# Editing a nanobody against an archaeal HEPN domain protein

The target is a HEPN domain-containing protein from Archaeoglobaceae.

Target sequence: MEKAKIWLERAKADLKSAEVLIEVVPADSVYHSQQAVEKAIKAALSVKGIEVKEHRVSGLFYDEFVVLFPELEEIYGIAVELEKHWLKSRYPIDYSRGVWDPLRAYSPKDAESFFEMAKTFVLTLEEFLVREFGLKVNMKGEF

Starting nanobody, numbered sequentially along the chain: DVQLQASGGGSVQAGGSLRLSCVASQNLDTIRAVGWYRQVPGSQRERVALIVKDYGIYAGSVEGRFTISRDNAKNSIYLQMNNLKPEDSAVYYCRALLSLVYWGQGTQVTVSS

Co-folded model of the target and the binder:
């Protein structure tokens, strides 16, 4: 339970970073949005005593939570979508028609959309963990 | 739990288009995400599309052919299905993820008279 709280606090810190970067550096906003979701999943896994080092955790989230709790299906969709961006937000990537450049590829509108997805994910998963697993959290720093 | 009534289905030839709609029983402004799902008898339910705010997320099998959208004034979610294929035949319905009001630990205050 203590690690789960710390993981969620770190996820919320990433959400704050993502929000302030939307207009300034959209790619970095997307990076923090992806990180927020990844850390929130790690919080959930730690509630079951599962520790992972990977960045691609949506499959394990599905197997450990979504299969048992169908109410999580929608946020699983968010996790899968954002997981596509952990490399794309950080690195140039070759593709058939050129090179993906993160700093030029994301607009502020893209970053805002990914931020809203990440915020939805983190808040929904936190409430689920409180309700279903008795996780204790402090709500004074509302988002 | 919000229930959405899907409508707009029907028969169409391959390559045709259909537009589905769901009318929500509750205000869409309180809903965090809405998903469109489909099910063929004897198979598991499949998420086809999801909308979060104004951003659509699609299953690989329908990406580029289907578009999800919302109209908050009408409490409605739409699924535009283009270039339909026989494998798209299914019962379609939508489901909502509600906005959850989250309360953390409270501080107990007791006042005795």

Every structure and binding change described here is a computed prediction, not a measurement.

## CDR2 and the surface around the target's M117

The first variant is K53Y+I57H, and its predicted affinity falls far below that of the starting nanobody. Originally, the binder's K53 rests against the target's E116, while I57 lies against the target's E81 and M117. The edits remove a positive charge beside a glutamate and put a polar ring beside a methionine, and the nanobody can no longer be placed reliably. Either could be responsible. The starting sequence remains the working design, the base for further edits.

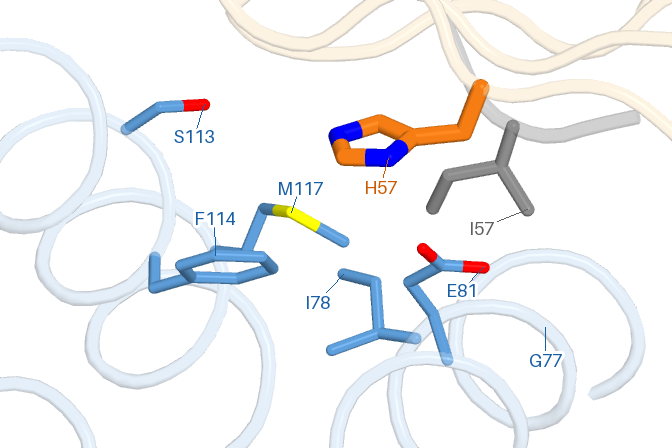
I57H near the target's E81 and M117, with the old side chain in gray, the new one in orange and target residues in blue. These views use one predicted model apiece and draw its polar contacts as dashes; the discussion ignores those that don't recur across predictions.

With V52T, predicted binding is greatly diminished. The binder's V52 nestles against the target's I78 and M117, both hydrophobic. Threonine is nearly the same shape but trades a methyl group for a hydroxyl, and the variant has no dependable bound structure. A likely reason is the cost of burying that hydroxyl against a greasy surface.

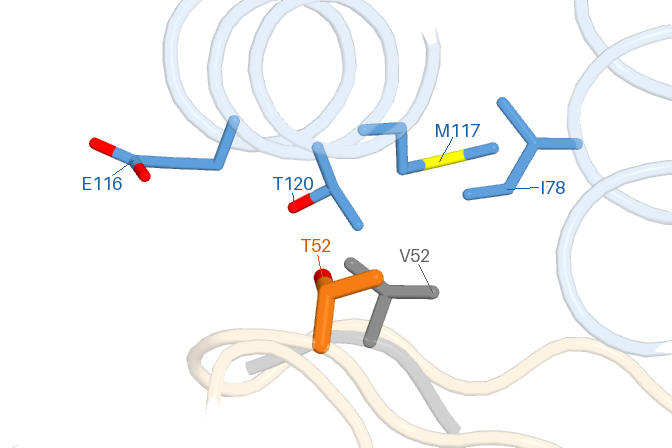
V52T beside the target's I78, M117 and T120.

According to the structural model, Y55W decreases binding to the target. The binder's Y55 lays its ring against the target's S113 and M117, whereas with tryptophan the placement becomes uncertain. The larger ring may fit poorly, or the tyrosine hydroxyl may be missed.

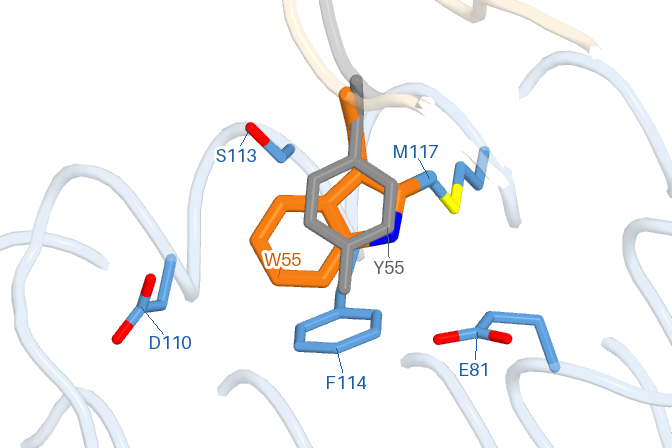
Y55W with the target's S113, F114 and M117.

Predicted affinity declines steeply with V52Y. Valine's contact with the target's I78 and M117 gives way to a complex with no clear arrangement. Tyrosine offers plenty of nonpolar surface, but it is probably too bulky for the space valine fills.

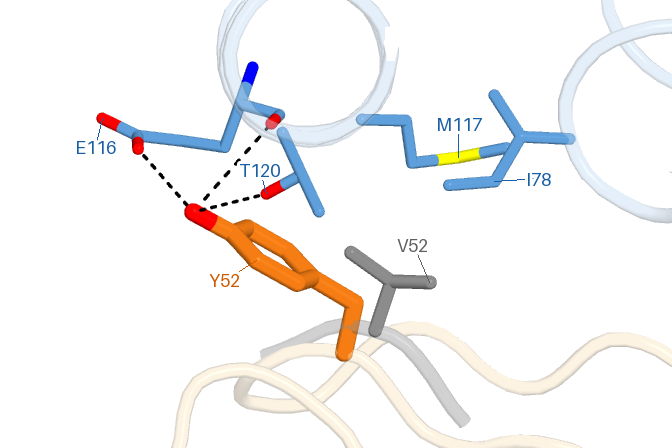
V52Y near the target's I78, E116 and M117.

## CDR3, CDR2 and the helix carrying the target's E74 and I78

The L97H variant shows diminished binding in the prediction. In CDR3, the binder's L97 spans the target's E74 and T124. Histidine is flatter, stiffer and more polar, and its shape may not suit this gap, though the modelled complex is too uncertain to show that.

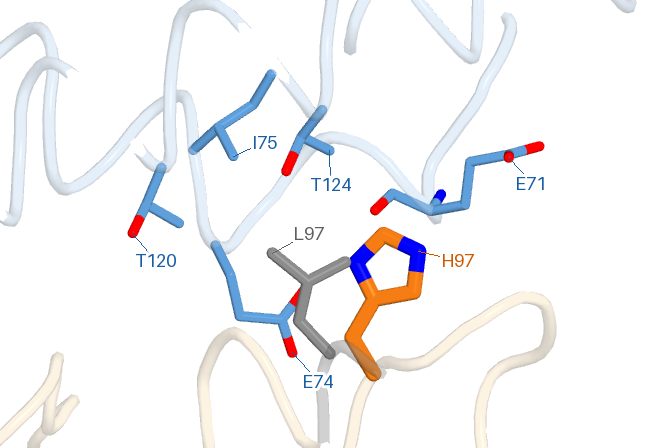
L97H among the target's E71, E74 and T124.

Back in CDR2, the model has V52P sharply decreasing binding. Proline restricts the backbone and removes an amide hydrogen, so it could distort the loop that presents valine to the target's I78 and M117. No convincing placement emerges. Together, the threonine, tyrosine and proline variants suggest that this site prefers a compact, branched, nonpolar side chain.

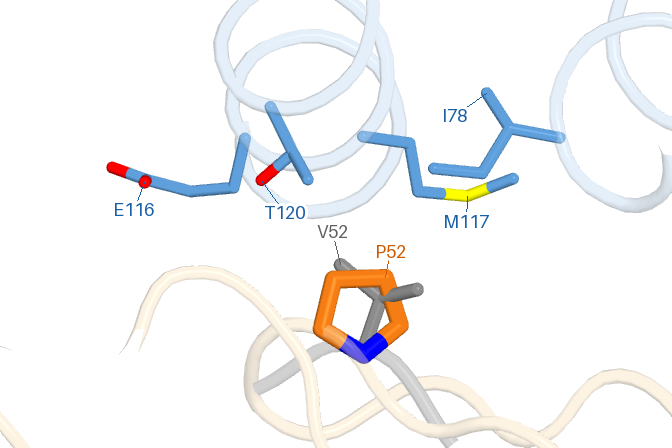
V52P next to the target's I78 and M117.

R95Q brings a decline in predicted affinity. The binder's R95 donates a hydrogen bond to the backbone of the target's P70 and lies along the target's E74, forming a salt bridge with it. Glutamine can donate hydrogen bonds too, but it is shorter and neutral. Lost reach and charge plausibly explain why this variant finds no settled position.

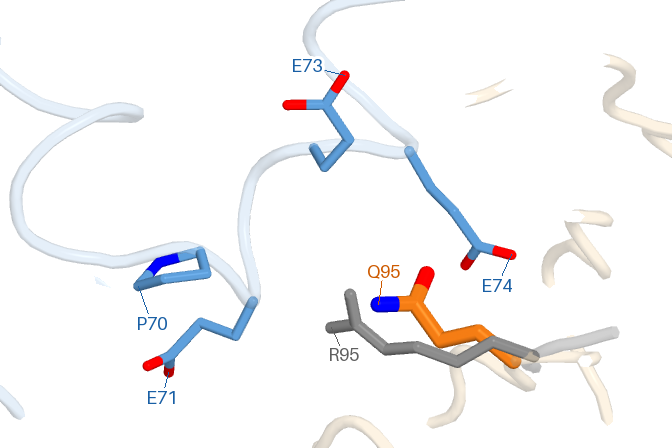
R95Q with the target's P70, E73 and E74.

With L97N+Y102K, predicted binding is enhanced. Where the binder's L97 pressed against the target's E74 and T124, N97 only grazes them and nearby E71. The binder's Y102 lay against the target's E127 and M139, while K102 has no consistent partner. The nanobody also shifts, bringing its framework residue R47 against the target's G77.

The local contacts, which thin out, do not explain the gain. The shifted position may fit better overall, or an added positive charge may suit this acidic surface. Neither edit can take the credit alone, and both enter the working design.

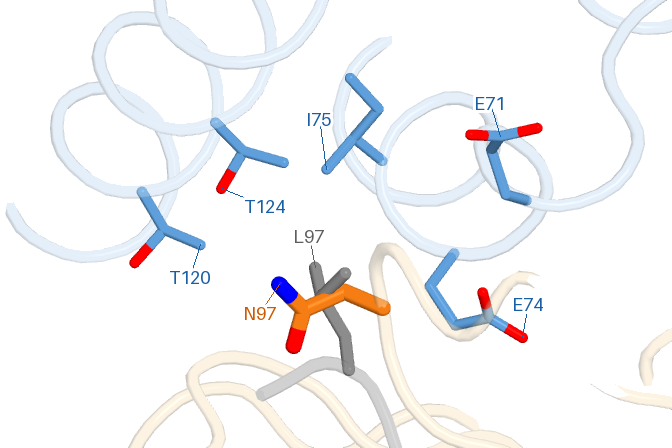
L97N near the target's E71, E74 and T124.

According to the model, S99A decreases binding relative to this new working design. The binder's residue 99 only brushes the target's E71, whether it is serine or alanine. The hydroxyl might help shape CDR3, but the contacts offer no explanation.

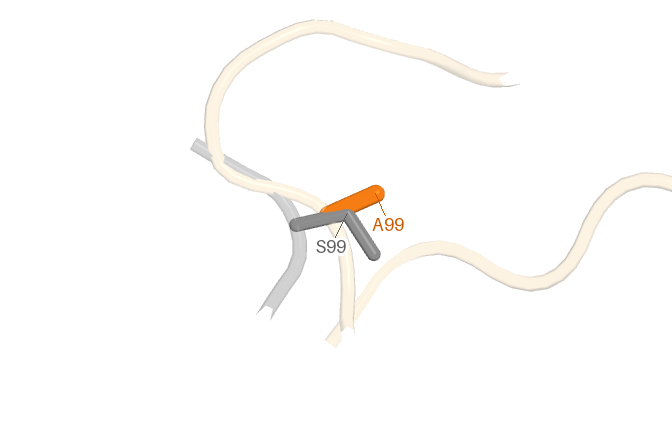
S99A, with no target residue close enough to be drawn.

Predicted affinity is about level with the working design after I57S. Serine keeps isoleucine's contact with the target's E81 but loses the one with M117. Elsewhere, the binder's V52 picks up the target's E116 and N97 forms a hydrogen bond to the target's T124, while the binder's R32 lets go of the target's T120 and T124. These changes may roughly cancel, and the working design keeps I57.

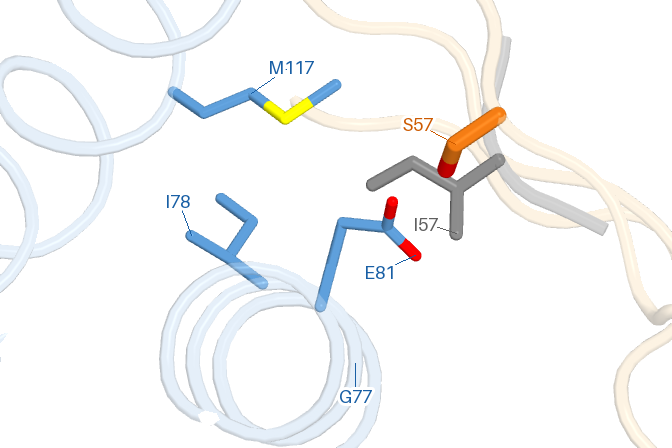
I57S beside the target's E81 and M117.

For R95W+N97H, modelled binding is greatly diminished. Tryptophan cannot reproduce arginine's salt bridge to the target's E74, and may also forfeit the hydrogen bond to the target's P70 backbone. Histidine adds a ring where asparagine made only light contact. The complex is poorly defined, and although the edits cannot be separated here, the result agrees with R95Q and L97H.

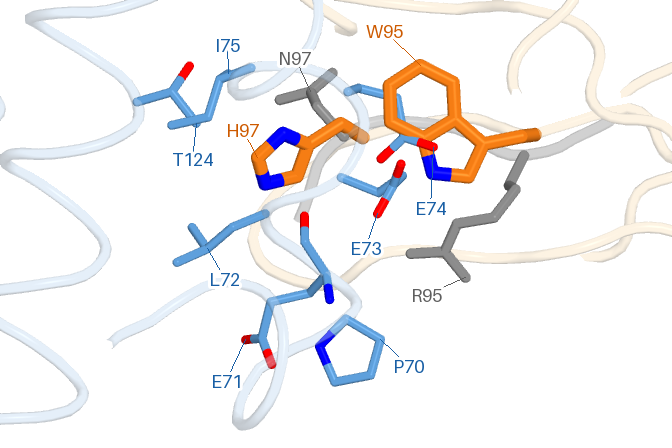
R95W+N97H laid onto the earlier design's pose, near the target's P70, E74 and T124.

## CDR2 beside the target's S113

The structural model indicates that Y55N decreases binding. In the working design, Y55 sits against the target's S113 and E116. Asparagine stays on S113 and adds a hydrogen bond to it, but loses E116, and the binder's R47 comes away from the target's G77. A new hydrogen bond apparently does not repay the lost packing. Since tryptophan also fared worse, tyrosine's particular size and shape seem to matter.

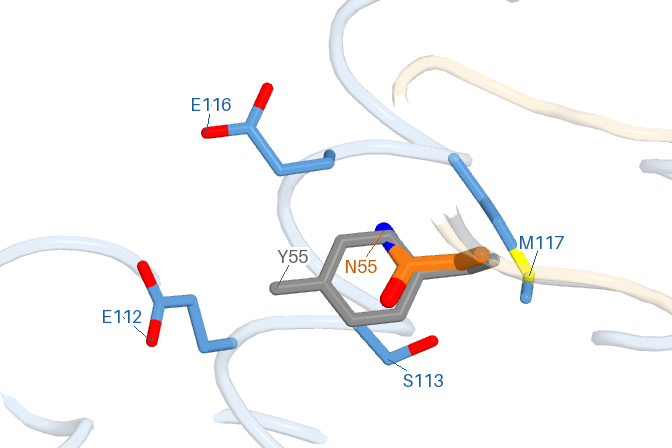
Y55N with the target's E112, S113 and E116.

## CDR3 and CDR1 around the target's E74

A96R produces a large drop in predicted affinity. The binder's A96 just skims the target's E74, so arginine might seem a natural partner, yet the variant has no reliable bound arrangement. There may be no room for a long side chain at the base of CDR3, whatever its charge.

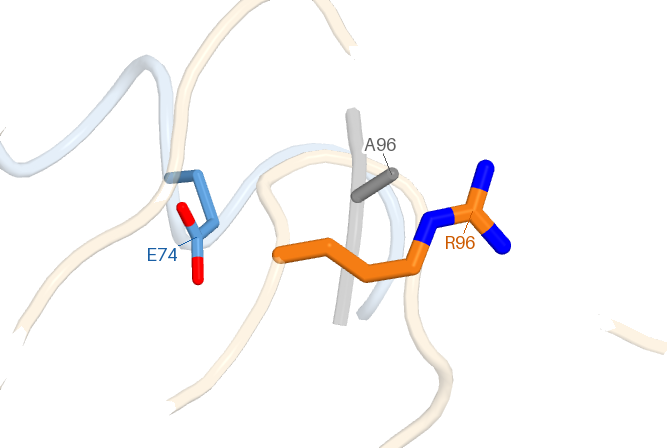
A96R and the target's E74.

With A33N+G35N, computed binding is much diminished. Both of these small CDR1 residues make only glancing contact with the target's E74, and with asparagines in their place the nanobody's position is unresolved. One or both may need to stay small to leave room for that glutamate.

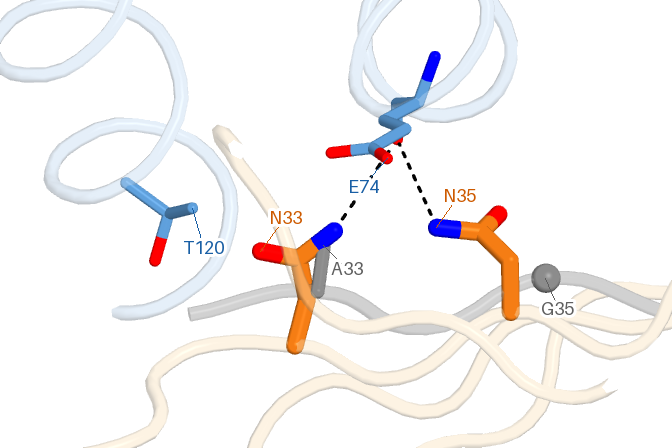
A33N+G35N near the target's E74 and T120.

According to the model, V34F increases binding to the target. The binder's V34 has no lasting target contact, and phenylalanine only just reaches the target's E74. Meanwhile, the binder's R95 gains packing against that glutamate, and R32 loses its hydrogen bond to the target's T124. The benefit is probably indirect, with the larger side chain adjusting how the nanobody presents neighboring residues. V34F joins the working design.

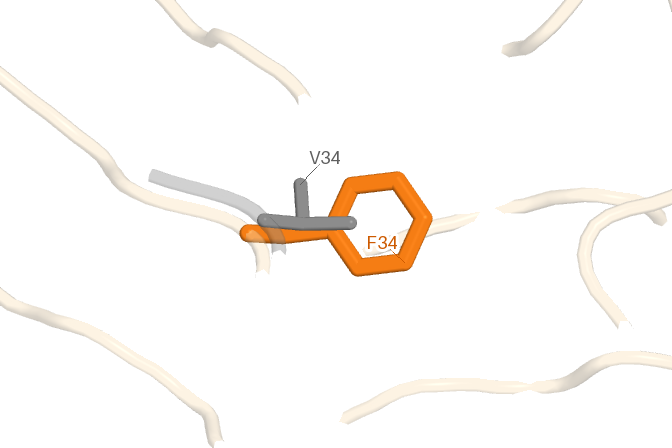
V34F, with no target residue near enough to appear.

## CDR2 and CDR3 along the target's glutamates

Predicted affinity falls steeply with Y55K+N97K. In the current working design, Y55 forms a hydrogen bond to the target's E112 and lies across E112, S113 and E116, while the binder's N97 forms a hydrogen bond to the target's T124. With lysines, no trustworthy complex emerges. Extra positive charge seems a poor substitute for these fitted contacts, though either edit could dominate the loss.

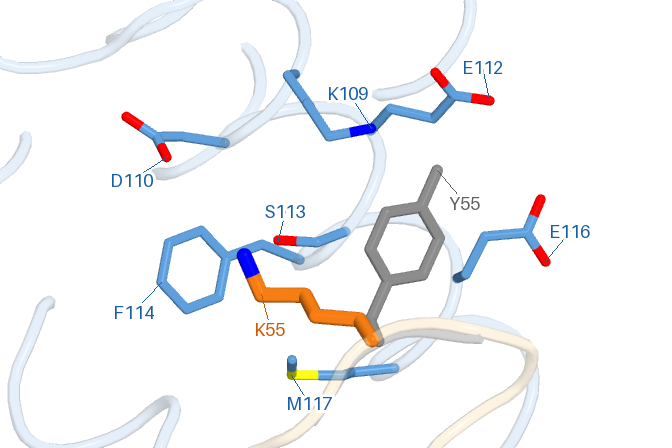
Y55K laid onto the earlier design's pose, beside the target's E112, S113 and E116.

In the R95K variant, predicted binding is greatly diminished. Lysine keeps the hydrogen bond to the target's P70 backbone, as well as the packing and salt bridge with the target's E74, so the contacts do not account for the drop. Arginine's flat, branched end may hold those partners in better geometry than lysine's amine can. That would also fit the losses in the glutamine and tryptophan variants.

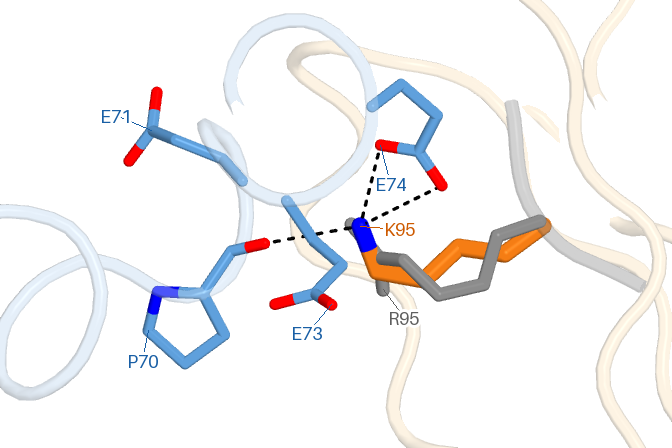
R95K next to the target's P70 and E74.

The structural model has L100R increasing binding. The binder's L100 rests on the target's E71 with no way to complement its charge. Arginine preserves that packing and adds salt bridges to the target's E71 and E132, while the binder's K102 settles against the target's P70. These gains appear to outweigh any repulsion from the target's nearby R131, and L100R is kept.

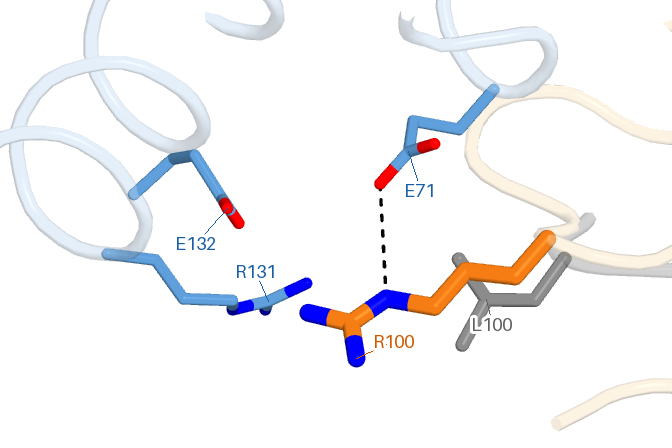
L100R with the target's E71, R131 and E132.

## The whole interface

The best design overall carries V34F+L97N+L100R+Y102K. It is predicted to bind far better than the starting nanobody, and its interface is modelled with confidence.

Final sequence: DVQLQASGGGSVQAGGSLRLSCVASQNLDTIRAFGWYRQVPGSQRERVALIVKDYGIYAGSVEGRFTISRDNAKNSIYLQMNNLKPEDSAVYYCRANLSRVKWGQGTQVTVSS

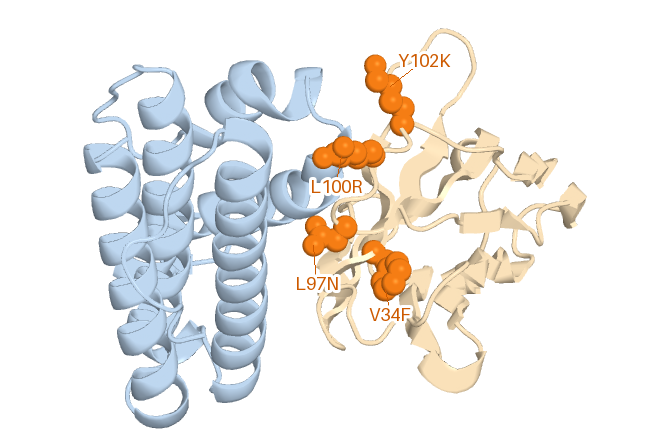
The final complex, with the target in pale blue, the binder in pale orange and side chains that differ from the start as orange spheres.

## What this target wants from a binder

The predictions favor precisely placed positive charge on a glutamate-rich helical surface. Binder position 95 calls for arginine specifically, to engage the target's E74 and P70 backbone. Arginine at binder position 100 reaches the target's E71 and E132. In the final model, the binder's K53 also pairs with the target's E116, and its Y37 forms a hydrogen bond to the target's E74, though neither was tested in isolation.

In CDR2, the predictions favor a compact, hydrophobic valine at 52 against the target's I78, M117 and T120, and tyrosine at 55 across the target's E112, S113 and E116. Binder position 57 is more forgiving, accepting serine as well as isoleucine. Elsewhere in the binder, phenylalanine at 34 seems to help indirectly, and asparagine at 97 with lysine at 102 is favored as a pair.

The edits to avoid, by these predictions, are polar, bulky or proline replacements at binder position 52, substitutions for Y55 or R95, histidine at 97 and alanine at 99. Enlarging the binder's A96, or A33 and G35 together, is also disfavored. A nearby glutamate is not enough reason to add lysine or arginine: the charge appears to help where it has room to reach a partner while keeping the existing fit.